Researcher: The binder covers a patch of helix, strand and loop on TusB, a subunit of a bacterial sulfurtransferase complex.

The target sequence is: MSNLYLVDKIYGQNGLKIAQSDPDAKVVLIQDGVYLDASALAAKGAKVYAVAPDVERRGLSGKLSGSVEIIDYDQLVDLIVANKVINFA

The starting design, a 91-residue minibinder, is: SVRETAREIAEGLLRLKSLAEEKRRRGDFETADIAQTMLRIYDNQFGLKVSKKPEGENISADEIVEHIMASGRDDLEGILPFLEALLKKLA

The two are predicted to dock like this:
Amino acid sequence: MSNLYLVDKIYGQNGLKIAQSDPDAKVVLIQDGVYLDASALAAKGAKVYAVAPDVERRGLSGKLSGSVEIIDYDQLVDLIVANKVINFA
Amino acid sequence: SVRETAREIAEGLLRLKSLAEEKRRRGDFETADIAQTMLRIYDNQFGLKVSKKPEGENISADEIVEHIMASGRDDLEGILPFLEALLKKLA
Repeated sequence: MSNLYLVDKIYGQNGLKIAQSDPDAKVVLIQDGVYLDASALAAKGAKVYAVAPDVERRGLSGKLSGSVEIIDYDQLVDLIVANKVINFA
Repeated sequence: SVRETAREIAEGLLRLKSLAEEKRRRGDFETADIAQTMLRIYDNQFGLKVSKKPEGENISADEIVEHIMASGRDDLEGILPFLEALLKKLA
């Protein structure tokens, strides 16, 4: 069971910092969190996701790092039920 | 309308609380804890206390709607489908 960090813009930088110390971290960028740069985490092998509707609403389709996996709401729920949620949204 | 979406979200949050209560009564603490965690997240986002009310005690859907409307969030259309998927998965 891994920690799943829900990252929005306001508190998300703190979430990214804490996730850097977590070797099994999973990070989901939600809402304005999709603007945040999680590439350093992805480079360290963390699983980084972004919610497709949040990406699309902001005109970011195709503009996020290739290491960020774009997920829908059903996939987000699957992550939430499979992991320990830590809210930085 | 935005208010209609807020109403559906409000009713979904109350259903999520009831689901958490039912799962806890049946000894499914893992599911109940997930539901409670999500309720706390929404309480924080909307300035609500749904997750803090004792079993069987709830604020009204109308009061939740007013808090959602006052939140100024522009992403309510995304919250409703996510909440519906969550309720379905945890049931």

How do they meet?

Modeller: Binder helix 2 lies against target I80, V81, V85 and N87, helix 4 covers the target helix from Y73 to V81, and a binder loop reaches target Q31. Every structure and effect on binding here is computed, not measured. Each round edits the best design so far.

Researcher: Binder G78, in helix 4, makes a backbone hydrogen bond to target Y73. Does G78I leave affinity intact?

Modeller: No, predicted affinity drops, so G78 stays. The binder has no reliable placement, but a branched side chain may not fit where the backbone approaches the target so closely.

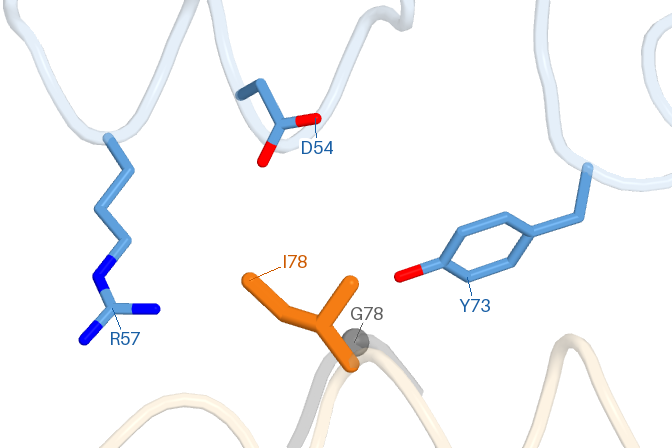
G78I beside target D54, R57 and Y73, with the old side chain gray, the new one orange and target residues blue. These views use one predicted model apiece and draw its polar contacts as dashes; a bond that most other predictions lack is treated as absent in the text.

Researcher: Binder N44, in helix 2, grazes target N87. With N44H, would the binder hold on more firmly?

Modeller: No, less firmly in the prediction, and N44 stays. The arrangement of the complex is uncertain, so crowding by the histidine ring is only a guess.

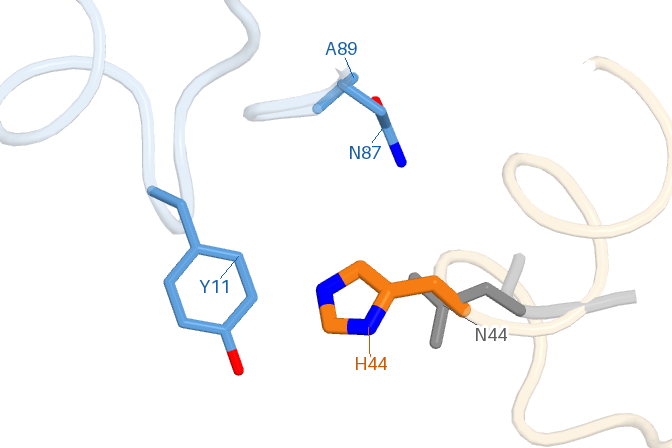
N44H beside target Y11, N87 and A89.

Researcher: Binder A85, in helix 4, just brushes target D74 and V77. Explain what A85V does to binding.

Modeller: It greatly enhances predicted binding and is carried forward. Valine rests against target Y73 and D74, probably filling space that alanine leaves open. Binder K89 also gains a salt bridge to target D74, while leaving V81.

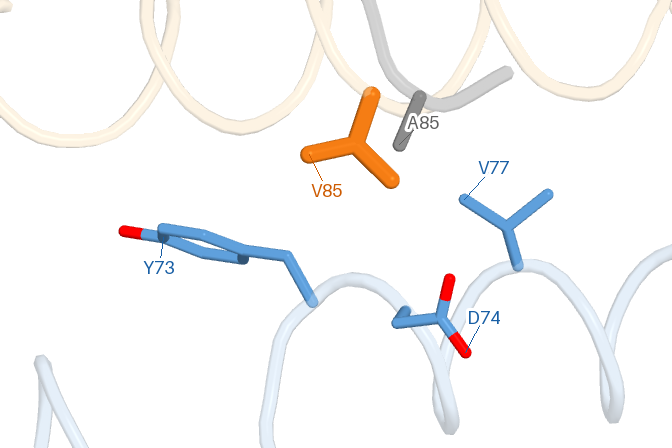
A85V beside target Y73, D74 and V77.

Researcher: Binder F82, in helix 4, nestles among target Y73, L76, V77 and I80. Verdict on F82Y?

Modeller: Highly detrimental in the prediction, so F82 stays. No dependable bound structure emerges. The likely problem is burying a hydroxyl among largely nonpolar side chains, where it gives up water without finding another partner.

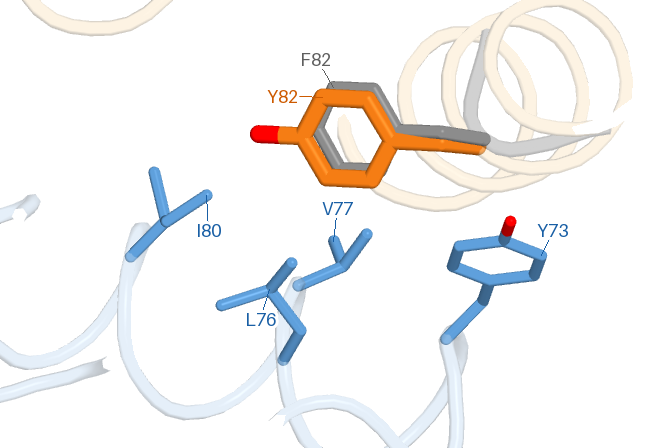
F82Y among target Y73, L76, V77 and I80.

Researcher: Binder I41, in helix 2, contacts target N87, and binder V85 contacts target Y73 and D74. Does I41F/V85A improve or worsen binding?

Modeller: It improves predicted binding, and both edits are kept. F41 spans target L6, N87 and A89, while A85 touches target V77. Binder M38 gains target L6, and binder Q45 and D75 form polar links to target Q31 and R58, respectively. Since V85A restores the original alanine, this design differs from the start only by I41F. That isolates the benefit of the ring, which presumably covers surface beyond isoleucine's reach.

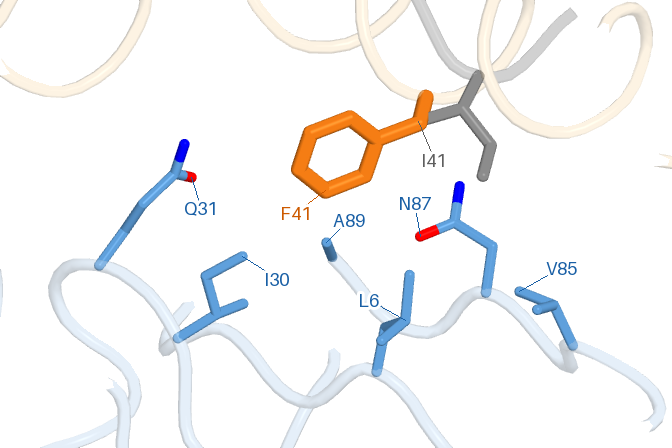
I41F beside target L6, I30, Q31, V85, N87 and A89.

Researcher: Binder T37, in helix 2, leans on target V85, and binder F41 on target L6, N87 and A89. Does T37W/F41S leave affinity intact?

Modeller: No, predicted affinity drops sharply, and neither edit is kept. The binder cannot be placed with confidence. Serine may empty the space the ring fills, or tryptophan may crowd its neighbours; the pair cannot separate these explanations.

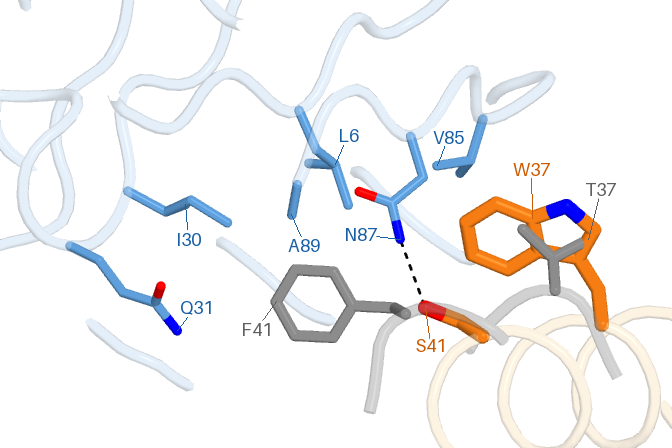
T37W/F41S beside target L6, I30, Q31, V85, N87 and A89.

Researcher: Binder F82 now touches target I30 as well as Y73, L76, V77 and I80. Would F82L give a firmer hold?

Modeller: No, the modelled hold is weaker, so F82 remains. Of those contacts, leucine retains only Y73 and L76. Being hydrophobic seems insufficient here without the reach of the phenyl ring.

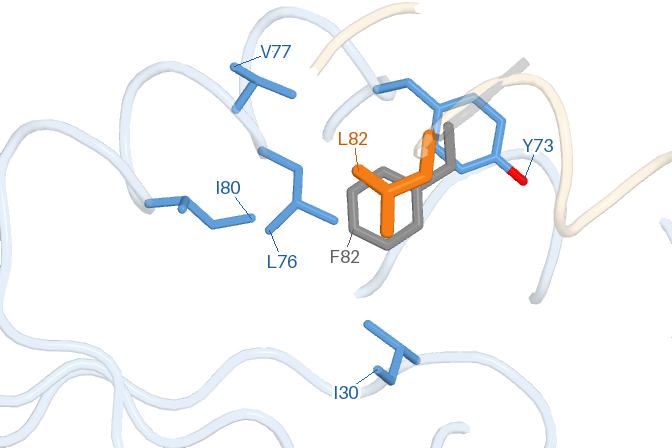
F82L among target I30, Y73, L76, V77 and I80.

Researcher: In helix 4, binder I79 skims target Q31 and binder P81 rests on target Y73. Explain what I79P/P81T does to binding.

Modeller: It greatly enhances predicted binding, and both edits carry forward. Locally little changes: P79 lightly touches target Q31 and Y73, and T81 still rests on Y73. Elsewhere, binder N44 gains a hydrogen bond to the backbone of target A89, binder F41 trades target L6 for I30, and binder D75 switches its salt bridge from target R58 to R57. Proline restricts the backbone, so moving it may reseat the start of the helix, but neither edit can be credited alone.

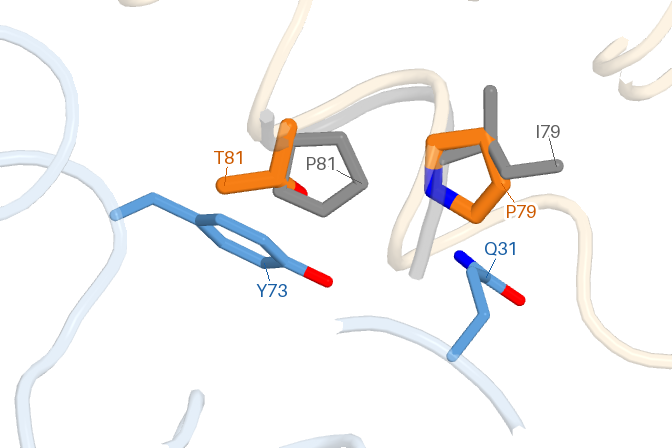
I79P/P81T beside target Q31 and Y73.

Researcher: Binder L90, near the end of helix 4, hardly reaches target V81. Verdict on L90W?

Modeller: Strongly detrimental to predicted binding, so L90 stays. Tryptophan does settle against target V81, and binder Q45 gains a hydrogen bond to target Q31. These contacts do not explain the loss.

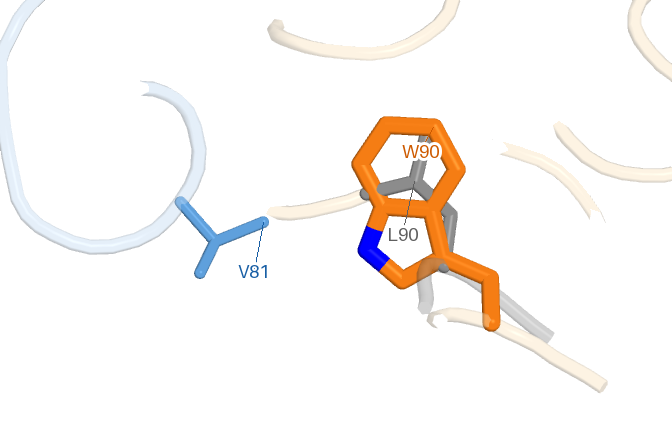
L90W beside target V81.

Researcher: Starting from that same faint contact with target V81, can you tell me whether L90I improves or worsens binding?

Modeller: Neither; it looks neutral in the prediction and is not adopted. Isoleucine also only grazes V81, consistent with a similarly sized side chain being tolerated at the rim.

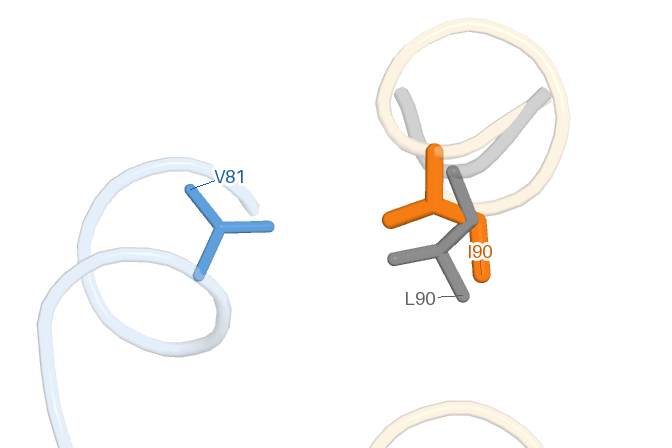
L90I beside target V81.

Researcher: Binder P54 sits in a loop with no lasting target contact. Does P54S leave affinity intact?

Modeller: Yes, predicted affinity is about the same, and the best design so far is unchanged. Serine makes no stable contact either, which probably explains the tolerance, although binder F82 loses its contact with target I30.

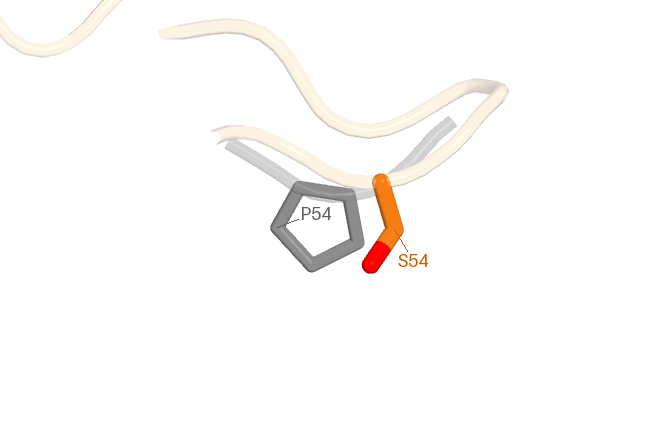
P54S, with no target residue close enough to be drawn.

Researcher: Binder F41 covers target I30, N87 and A89, while binder A85 brushes target Y73, D74 and V77. With F41I/A85Y, would the binder hold on more firmly?

Modeller: No, it is predicted to hold far less firmly, and the pair is dropped. Y85 presses against target Y73 and D74, but I41 keeps only target N87, and binder N44 loses its hydrogen bond. Removing the ring at 41 probably hurts, given its earlier benefit, though tyrosine's bulk may contribute.

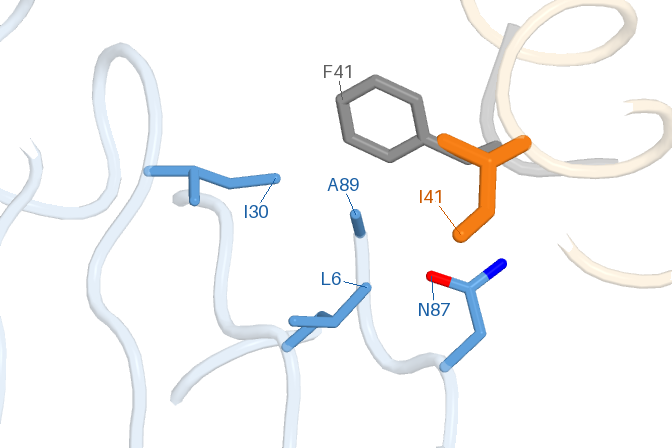
F41I beside target L6, I30, N87 and A89.

Researcher: Binder R40, in helix 2, skims target N87, and binder F82 sits among target I30, Y73, L76, V77 and I80. Explain what R40L/F82Y does.

Modeller: It severely impairs predicted binding, so neither edit stays. L40 has no persistent contact, Y82 holds only target Y73 and L76, and binder L86 loses target V77. F82Y is already harmful alone in an earlier round, so the hydroxyl is again suspect; the share due to R40L is unknown.

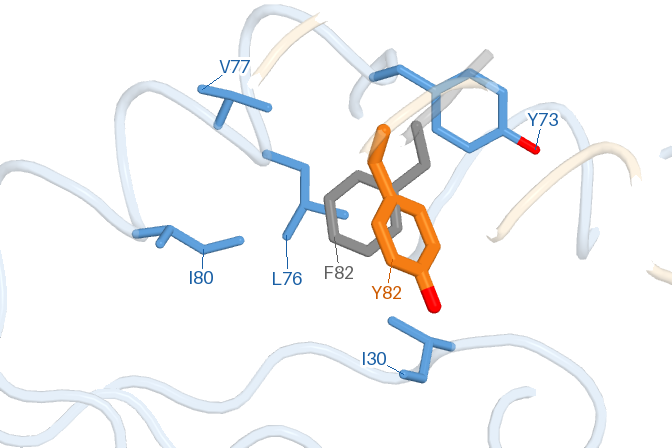
F82Y among target I30, Y73, L76, V77 and I80.

Researcher: Binder I34, in helix 2, lies against target V81. Verdict on I34E?

Modeller: Very detrimental in the prediction, so I34 stays. Glutamate makes only glancing contact with target I80, V81, N83 and V85. Binder F41 also loses target N87, and binder F82 loses target I30. A charged group probably sits poorly on this mostly nonpolar patch.

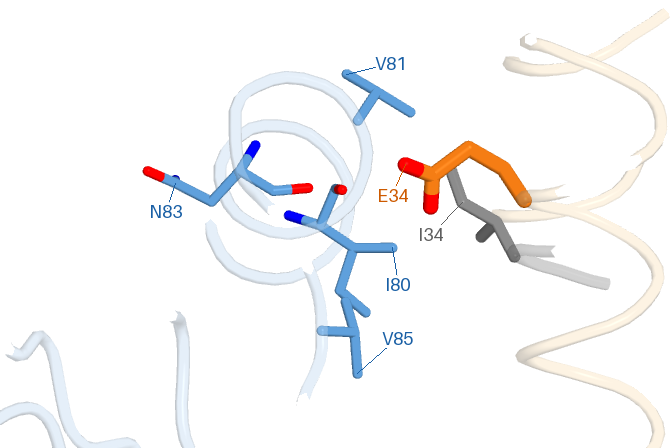
I34E beside target I80, V81, N83 and V85.

Researcher: With binder I34 on target V81 and binder R40 just reaching target N87, does I34Q/R40Y improve or worsen binding?

Modeller: It worsens predicted binding and is set aside. Q34 touches target V81 and hydrogen-bonds to its backbone, while Y40 still scarcely meets target N87. Binder N44 loses its hydrogen bond, and binder F82 loses target I30. Position 34 may prefer a nonpolar side chain even when a polar one finds a partner, but the second edit clouds that reading.

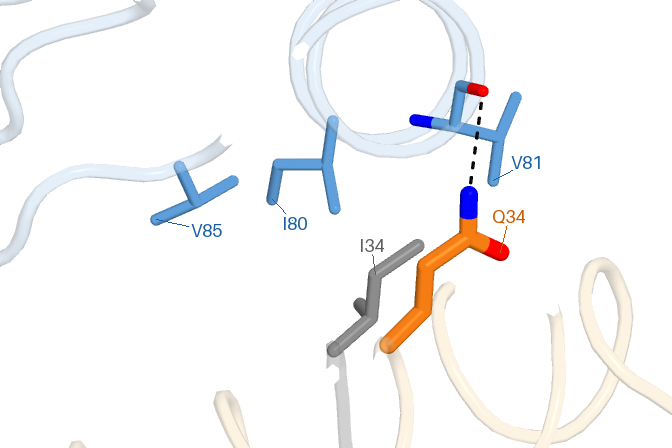
I34Q beside target I80, V81 and V85.

Researcher: Binder N44 hydrogen-bonds to the backbone of target A89. Binder D75, in a loop, forms a salt bridge with target R57, close to the like charge of target D54. Does N44Q/D75L leave affinity intact?

Modeller: No, computed affinity falls steeply, and both original residues stay. Q44 merely brushes target N87 and A89, and L75 grazes target R58. Glutamine may be too long to make the same hydrogen bond, and leucine cannot form a salt bridge. Either loss could matter.

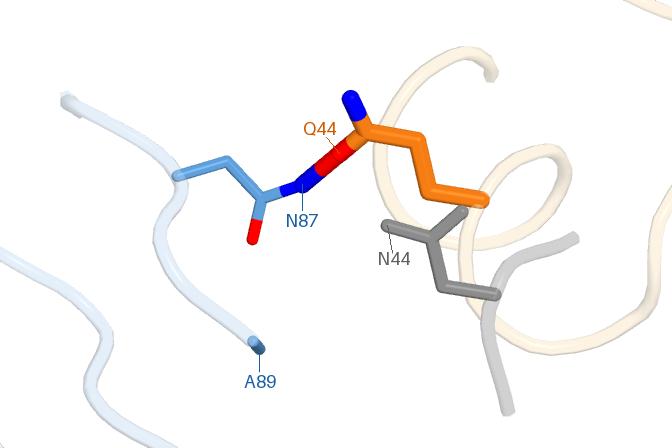
N44Q beside target N87 and A89.

Researcher: Binder A85 lightly touches target Y73, D74 and V77. Binder K89, in helix 4, lies along target V77 and V81 and forms a salt bridge with D78. Would A85L/K89M give a firmer hold?

Modeller: No, the expected hold is much weaker, and the pair is not kept. L85 contacts target Y73 and D74, while M89 preserves the contacts with target V77 and V81 but lacks the salt bridge. The missing charge or crowding by leucine could be responsible.

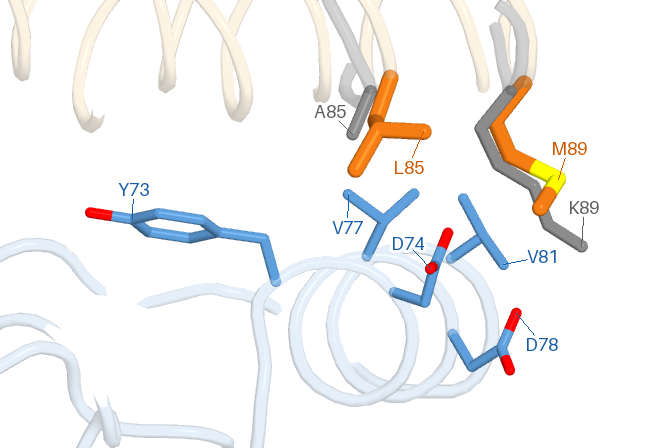
A85L/K89M beside target Y73, D74, V77, D78 and V81.

Researcher: Which design is best overall?

Modeller: The one from the eighth round, carrying I41F/I79P/P81T relative to the start. It is predicted to bind far better than the starting design, and its interface is modelled with confidence.

Its sequence is: SVRETAREIAEGLLRLKSLAEEKRRRGDFETADIAQTMLRFYDNQFGLKVSKKPEGENISADEIVEHIMASGRDDLEGPLTFLEALLKKLA

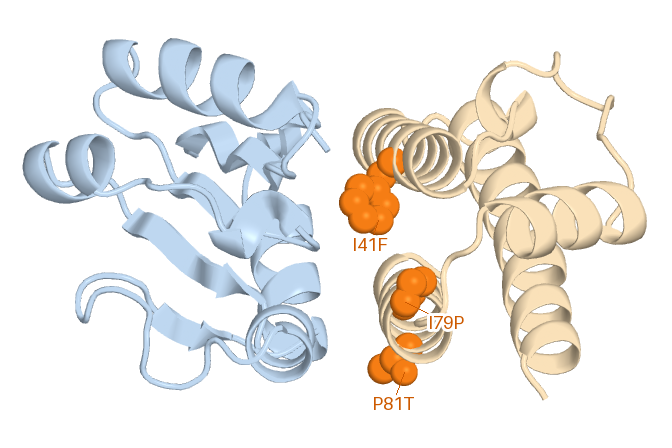
The whole final complex, with the target pale blue, the binder pale orange and the side chains that differ from the start as orange spheres.

Researcher: What does this target want from a binder?

Modeller: The predictions favor two phenylalanines: binder F41 against target I30, N87 and A89, and binder F82 among target I30, Y73, L76, V77 and I80. Nonpolar binder I34, M38 and L86 extend that contact, and P79 with T81 is favored as a pair.

Around this core, the favored design links binder N44 to the backbone of target A89, binder D75 to target R57, and binder K89 to target D78, though the worth of each bond is not isolated.

The predictions argue against leucine or tyrosine at binder position 82, giving up the ring at 41, a negative charge at 34, histidine at 44, isoleucine in place of G78, and tryptophan at 90. Position 85 looks safest small: valine helps in the starting design, while larger residues appear only in pairs that fare much worse.